Mutations in a minibinder against a Microbacteriaceae dehydrogenase-like protein

The target is a 3-hydroxyisobutyrate dehydrogenase-like NAD-binding domain-containing protein from Microbacteriaceae.

Target sequence: MKLAVNLYLNSMLAALAEAVHFADGGGLDLEAFRHAIDSGQLASDLTRVKIPKLIGRDFAVQAATSDAYTSTRLIADEARAVGVATPMLDLSSELYRESLALANDREDMVAVIEAIEARTRSASEVTAVR

Starting binder: SPYTEEEFDNIFALRVMPSEADPDDPRLQRYDELIGQARDAFRAGDDARGEELSDQSVDVIKEILAAN

Predicted complex (target, then binder):
Amino acid sequence: MKLAVNLYLNSMLAALAEAVHFADGGGLDLEAFRHAIDSGQLASDLTRVKIPKLIGRDFAVQAATSDAYTSTRLIADEARAVGVATPMLDLSSELYRESLALANDREDMVAVIEAIEARTRSASEVTAVR
Amino acid sequence: SPYTEEEFDNIFALRVMPSEADPDDPRLQRYDELIGQARDAFRAGDDARGEELSDQSVDVIKEILAAN
């Protein structure tokens, strides 16, 4: 039970960080984005906590990045043992690992947005060289 | 609205698996060392070493959880 629920948690927060990054990169008002989520069917107690942290870049730890990464590895091991595909978890695990490599290990798991931002910078650098 | 760590845990009844371990378990120090070394290996671009150390850190957490 806990592994399945934590699969959703880890994947959901990576997706939420990506959505904030996409909105920011598109020049959208991030407070308008927060309101759009909060007033609709996608809102939850979790999004109400984590979206303000993402927008405000408040990465004070509630669930550490290193623990989130390790959680994705525990879930992936169980998925292999029972023969279940976990494509969203696997991508999320890569992002949390990249965040860990940015020394975000003692920051909240929403700091994973910095791994996504780093991917954007790398893509822009490749384009600019061409 | 702000949440404390305890309020957050109570609201969702969710915890990241390593933080669910008994905080006084002596094997948690080994976990912290291994995941820190994995972080350092990944930062150095040694992905193979980082993955090996991550696997070891996961094995420690499995031992802690199985003992409880």

All structures and outcomes here are computed, not measured, and real binding may differ.

The first variant is Asn10Glu/Ile11Lys/Val16Ile. The binder's Asn10 and Ile11, in helix 1, make no steady contact, while Val16, in the following loop, rests against target Asp67. With these mutations in place, the binder is predicted to outbind the starting design, and it becomes the parent sequence. Lys11 forms a salt bridge with target Asp45, Ile16 reaches target Ser71 and Leu74, and Glu10 stays free. Either the charge pair or the larger nonpolar side chain could account for the gain.

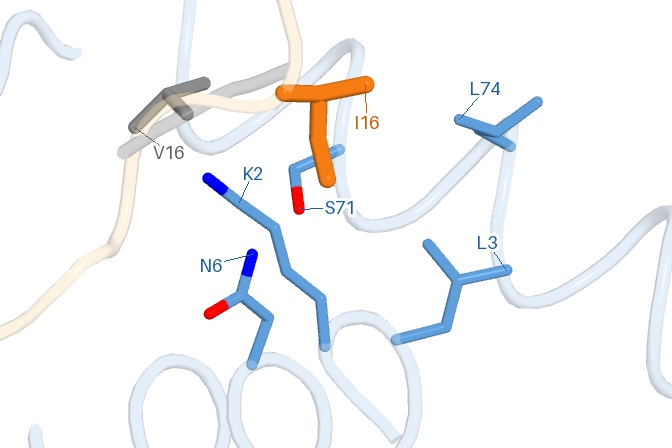
Val16Ile near target Lys2, Ser71 and Leu74, with the old binder overlaid on the new pose, the old side chain gray, the new one orange and target residues blue. Only one of the repeated predictions is pictured each time, with dashes for its possible hydrogen bonds; a bond that most other predictions lack is treated as absent in the text.

Ile35Pro replaces a helix 2 residue that lies against target Tyr69. This mutation weakens predicted binding. Pro35 only grazes target Ser66 and Thr70, and the binder's Tyr31 loses its hold on Thr70. Proline lacks a backbone amide hydrogen and probably distorts the helix.

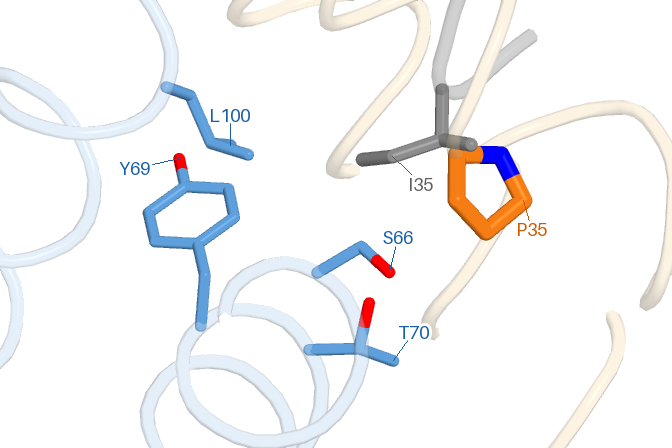
Ile35Pro with target Ser66, Tyr69, Thr70 and Leu100.

Asp9Gly/Leu14Tyr/Leu28Val/Ile35Met changes two noncontacting residues along with Ile35 and the loop residue Leu14, which touches target Leu9 and hydrogen-bonds through the backbone to target Asn6. The combination appears to improve binding in the model and becomes the parent sequence. Tyr14 spreads across target Asn6, Leu9, Asn10 and Ala63 and hydrogen-bonds to Asn10, while Met35 meets target Ser66. A ring with a polar tip plausibly suits this mixed surface, though its contribution is not isolated.

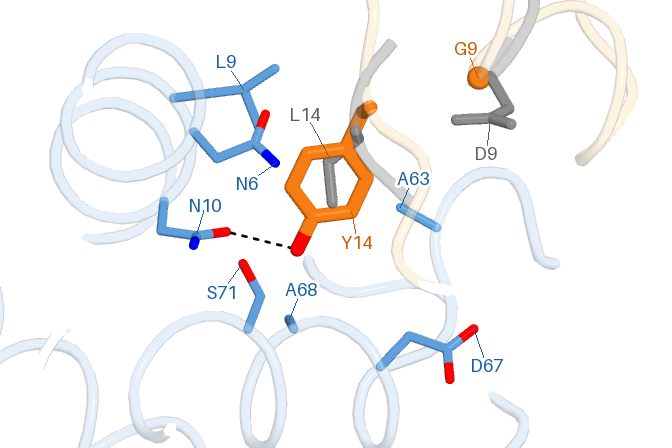
Leu14Tyr and Asp9Gly with target Asn6, Leu9, Asn10 and Ala63.

Phe8Tyr/Met35Gln/Glu51Lys alters all three helices. Phe8 nestles among target Leu46, Lys50, Gln62 and Ala63, Met35 touches target Ser66, and Glu51 pairs with target Arg97. The resulting binder is expected to underperform the parent sequence. Tyr8 keeps the same neighbors and Gln35 hydrogen-bonds to target Thr70, but Lys51 exchanges a salt bridge for a positive charge against Arg97, a likely cost.

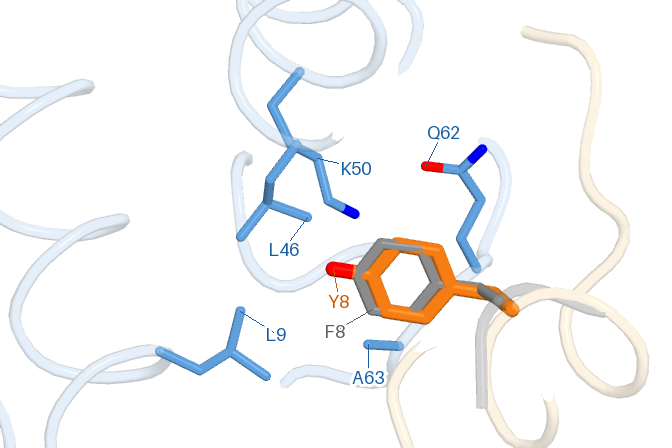
Phe8Tyr with target Leu46, Lys50, Gln62 and Ala63.

Glu5Phe/Phe8Leu/Tyr31Asp again replaces Phe8. It also removes Glu5, which touches target Gln62 and pairs with Arg106 near the like-charged Asp67, and Tyr31, which hydrogen-bonds to target Asp67 and Thr70. Together these mutations greatly weaken predicted binding. Phe5 retains only Gln62, Leu8 touches target Val49 and Gln62, and Asp31 has no steady partner. Losing both original rings probably matters, and Asp31 may also be repelled by Asp67.

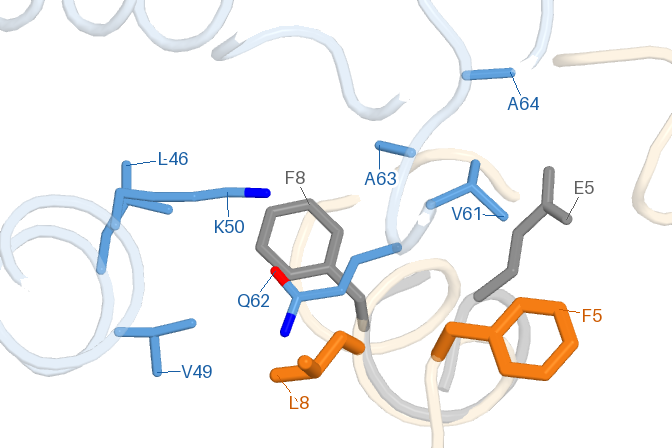
Glu5Phe and Phe8Leu with target Leu46, Val49, Lys50 and Gln62.

Ser1Asn/Pro2Ile/Thr4Val remodels the binder's N terminus, where Ser1 touches target Lys53 and hydrogen-bonds to Gln62, and Pro2 and Thr4 merely brush Gln62. The change is predicted to impair binding. None of the new residues holds a contact, and the binder's Tyr3 loses target Val49 and a backbone hydrogen bond to Gln62, suggesting that the whole segment loosens.

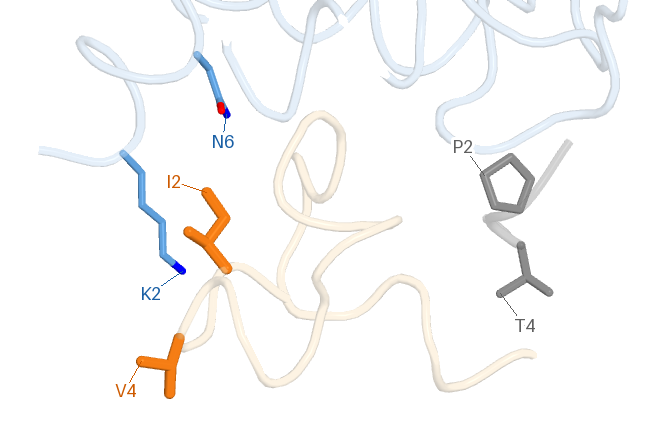
Thr4Val and Pro2Ile with target Lys2 and Asn6, the old binder overlaid on the new pose.

Lys11Gln/Glu51Asp changes the partners of target Asp45 and Arg97. With both in place, the binder roughly matches the parent sequence in the prediction, and neither is kept. Gln11 makes no steady contact, and Asp51 only skims target Tyr69 and Arg97. The two salt bridges seem dispensable here, perhaps because water competes for exposed charges.

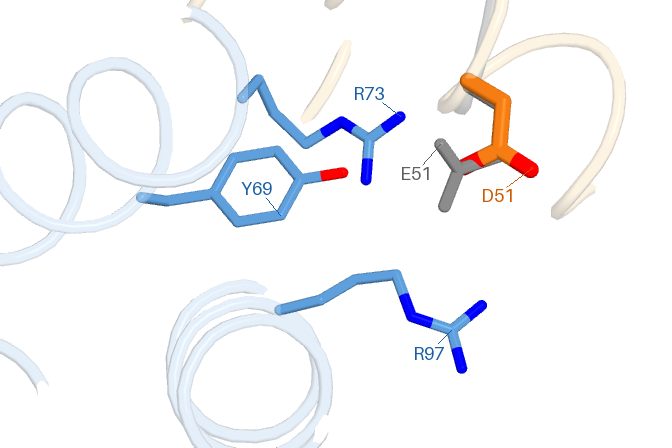
Glu51Asp with target Tyr69, Arg73 and Arg97.

Phe42Ala/Arg43Tyr acts on helix 2, where Phe42 contacts target Tyr69, Arg97, Leu100 and Ala101, and Arg43 lies along target Ala101 and Ala103. The pair sharply weakens computed binding. Ala42 reaches only Ala101, and Tyr43 only Ala103. The likeliest cause is that a methyl group cannot cover the largely nonpolar patch beneath the ring.

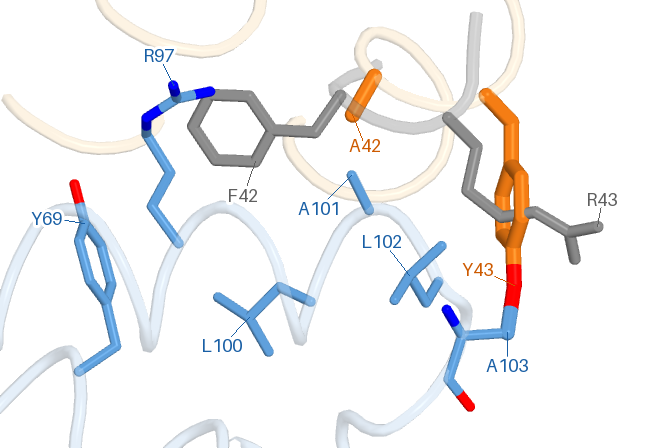
Phe42Ala and Arg43Tyr with target Tyr69, Arg97, Leu100, Ala101 and Ala103.

Tyr14Ile/Lys62Leu removes the ring beside target Asn10 and a helix 3 lysine that touches target Leu74 and pairs with Asp77. It appears to impair binding in the model. Ile14 shifts to target Lys2 and Val5, with a backbone hydrogen bond to Asn6, while Leu62 keeps only Leu74. Both replacements give up a polar side-chain interaction, and either loss could be responsible.

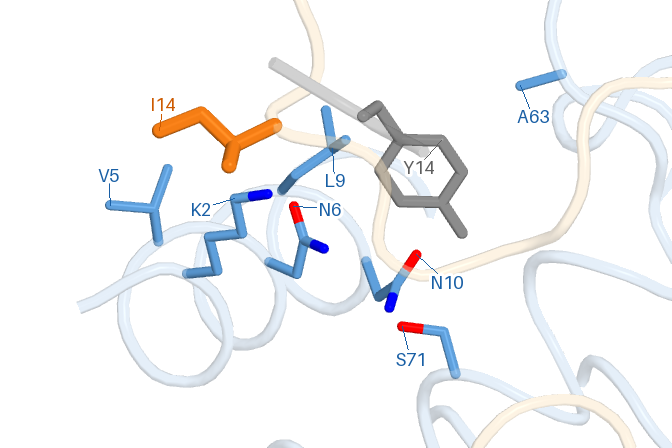
Tyr14Ile with target Lys2, Val5, Asn6, Leu9 and Asn10.

Glu5Ser/Glu51Asp/Asp55Glu changes the acids paired with target Arg106, Arg97 and Arg73, respectively. This binder is expected to perform about as well as the parent sequence, which is retained. Ser5 gives up Arg106 but escapes target Asp67 and hydrogen-bonds to the backbone of target Gln62. Asp51 pairs with Arg97, while Glu55 leaves Arg73 and approaches the like-charged target Asp77. Gains and losses may cancel.

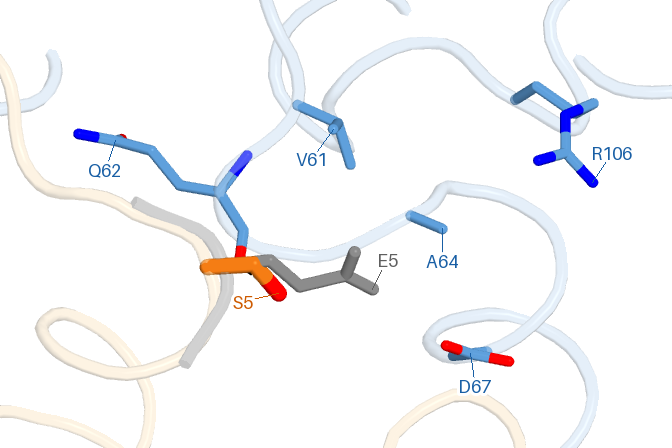
Glu5Ser with target Gln62, Asp67 and Arg106.

Phe8Arg alone replaces the ring held among target Leu46, Lys50, Gln62 and Ala63. The mutation weakens predicted binding. Arg8 finds no steady partner, and the binder's Tyr3 and Glu5 also lose contacts. A charged side chain is probably ill suited to covering Leu46, especially beside the positive Lys50.

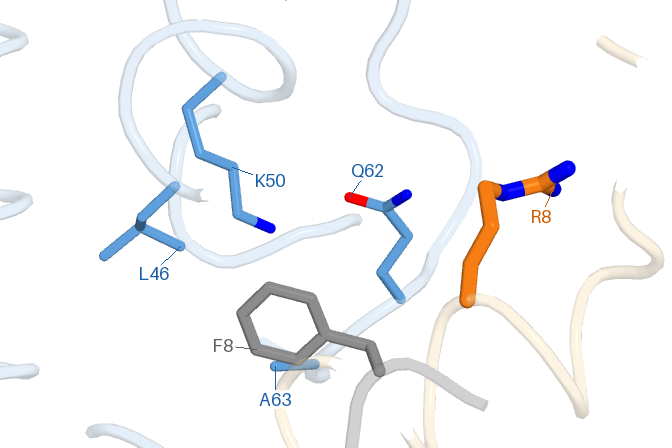
Phe8Arg with target Leu46, Lys50, Gln62 and Ala63.

Ser1Thr/Tyr31Phe changes residues that hydrogen-bond to target Gln62 and to target Asp67 and Thr70, respectively. It is predicted to impair binding. Thr1 scarcely reaches Gln62, and Phe31 still rests on Thr70 but has no hydroxyl for hydrogen bonding. This suggests that Tyr31 supplies more than bulk, although Thr1 may share the cost.

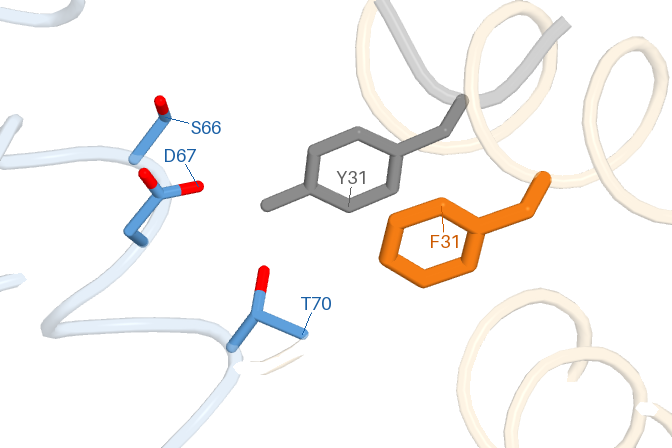
Tyr31Phe with target Ser66, Asp67 and Thr70.

Leu53Ala/Leu65Trp lies in helix 3, where Leu53 has no steady contact and Leu65 only brushes target Leu74. With these mutations in place, the binder is predicted to outbind the parent sequence and replaces it. Ala53 remains free, while Trp65 reaches target Lys2. The broad indole probably extends the interface by lying against the lysine, though an indirect effect of Ala53 is possible.

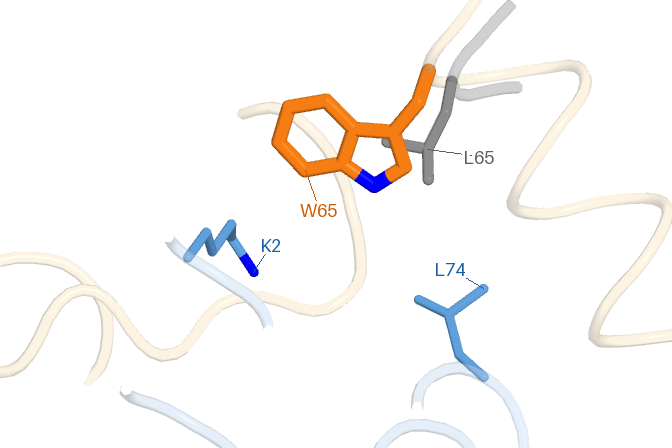
Leu65Trp with target Lys2 and Leu74.

Phe8Arg/Phe12Ala/Tyr31Ala/Arg49Ala replaces the noncontacting Arg49 and three rings: Phe8 beside target Leu46, Phe12 against target Asp45 and Leu46, and Tyr31 at target Asp67 and Thr70. The set greatly weakens modelled binding, and the binder shifts on the target. Of the new residues, only Ala12 makes a steady contact, a backbone hydrogen bond to target Lys2. The rings probably act together to fix the binder's position.

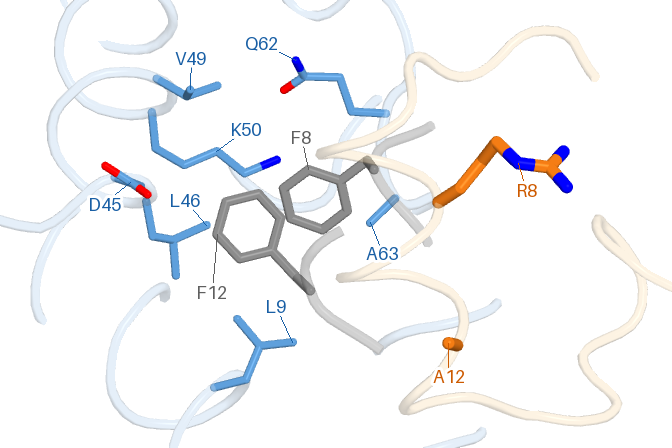
Phe8Arg and Phe12Ala with target Asp45, Leu46, Lys50 and Gln62.

Asp32His changes a helix 2 residue with no steady target contact. It appears to have essentially no effect on computed binding and is not kept. His32 likewise stays clear of the target. The binder's Trp65 moves from target Lys2 to Leu74, so its exact partner is uncertain.

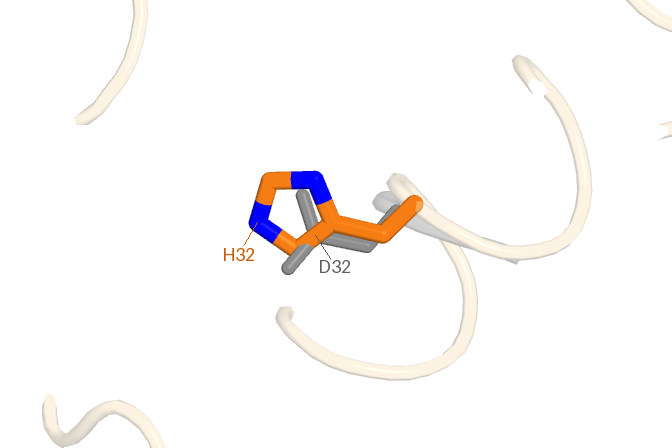
Asp32His, with no target residue close enough to be drawn.

Pro2Arg/Phe8Tyr replaces the proline that grazes target Gln62 and the ring beside target Leu46. This binder is expected to underperform the parent sequence. Both new residues keep the old neighbors, so their contacts do not explain the decline. The binder's Tyr3 does lose its backbone hydrogen bond to Gln62, and the added hydroxyl may be awkward to bury.

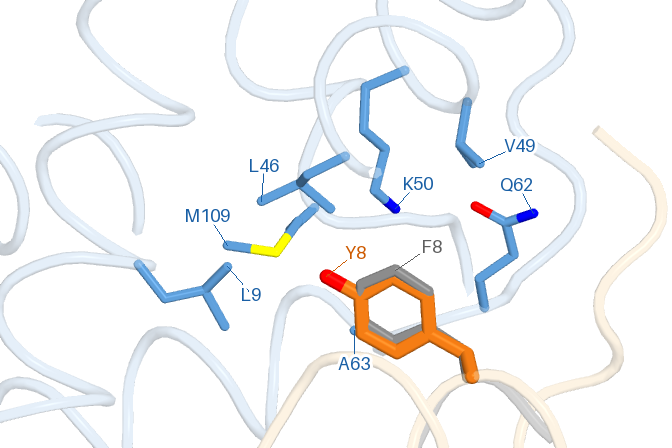
Phe8Tyr with target Leu9, Leu46, Lys50, Gln62 and Ala63.

Glu51Asp alone shortens the acid paired with target Arg97. The mutation strengthens predicted binding and enters the parent sequence. Asp51 keeps the salt bridge, and the binder's Arg39 gains contact with target Ala103. A shorter side chain may lose less freedom on pairing, but the contacts offer little explanation. The earlier variants with Asp51 were neutral, so its benefit may depend on the surrounding sequence.

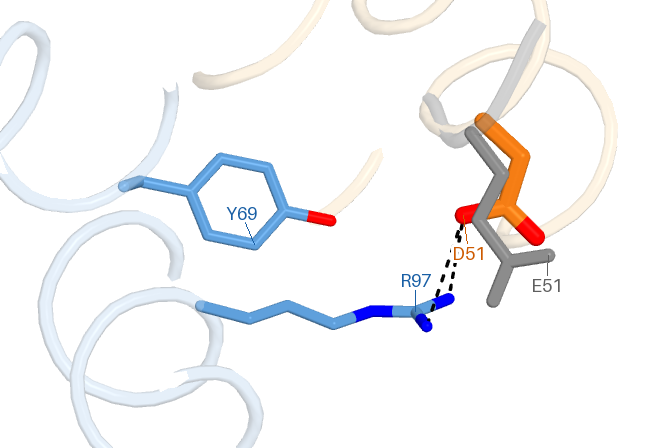
Glu51Asp with target Tyr69 and Arg97.

Phe42Trp enlarges the ring that lies against target Arg97, Leu100 and Ala101. It is predicted to impair binding and is not kept. Trp42 gains target Tyr69 but leaves Ala101, while the binder's Arg39 loses its salt bridge to target Asp105 and, like Arg43, its packing against Ala103. The indole may be too large to fit without displacing its neighbors.

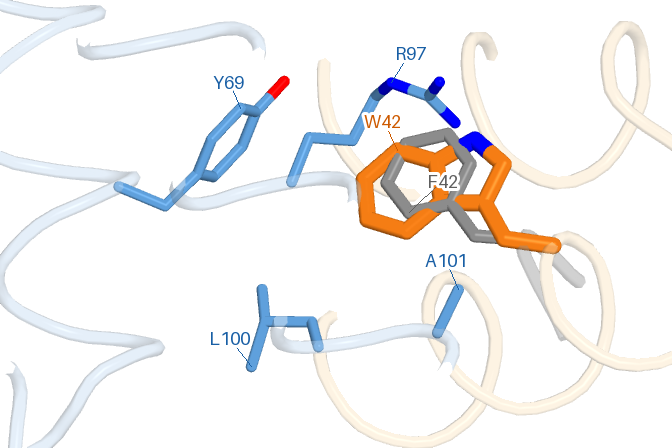
Phe42Trp with target Tyr69, Arg97, Leu100 and Ala101.

The best design is thus the parent sequence that gained Glu51Asp, and it also carries Asp9Gly, Asn10Glu, Ile11Lys, Leu14Tyr, Val16Ile, Leu28Val, Ile35Met, Leu53Ala and Leu65Trp. It is predicted to bind far better than the starting design, with a confidently modelled interface.

Final binder: SPYTEEEFGEKFAYRIMPSEADPDDPRVQRYDELMGQARDAFRAGDDARGDEASDQSVDVIKEIWAAN

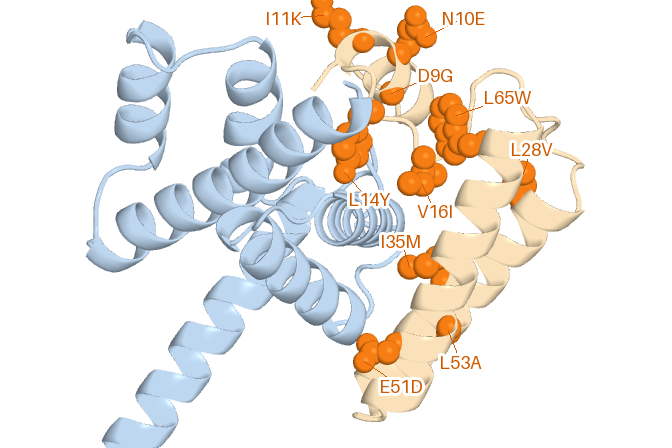
The final complex, with the target pale blue, the binder pale orange and side chains that differ from the start shown as orange spheres.

The predictions favor a binder anchored by well-fitted aromatic rings: Phe8 and Phe12 at target Leu46, Phe42 at target Leu100 and Ala101, and tyrosines at 14 and 31, able to hydrogen-bond to target Asn10 and to Asp67 and Thr70, respectively. Ile16 and Trp65 accompany predicted gains, though neither is tested alone. Around these anchors the model favors complementary charges, with Asp51 and Asp55 facing target Arg97 and Arg73, and Arg39 and Lys62 facing target Asp105 and Asp77, although some salt bridges seem expendable. The predictions argue against arginine at binder position 8, proline at 35 and tryptophan at 42, and, less directly, against stripping away the rings, placing a positive charge at 51 or disturbing the N terminus beside target Gln62.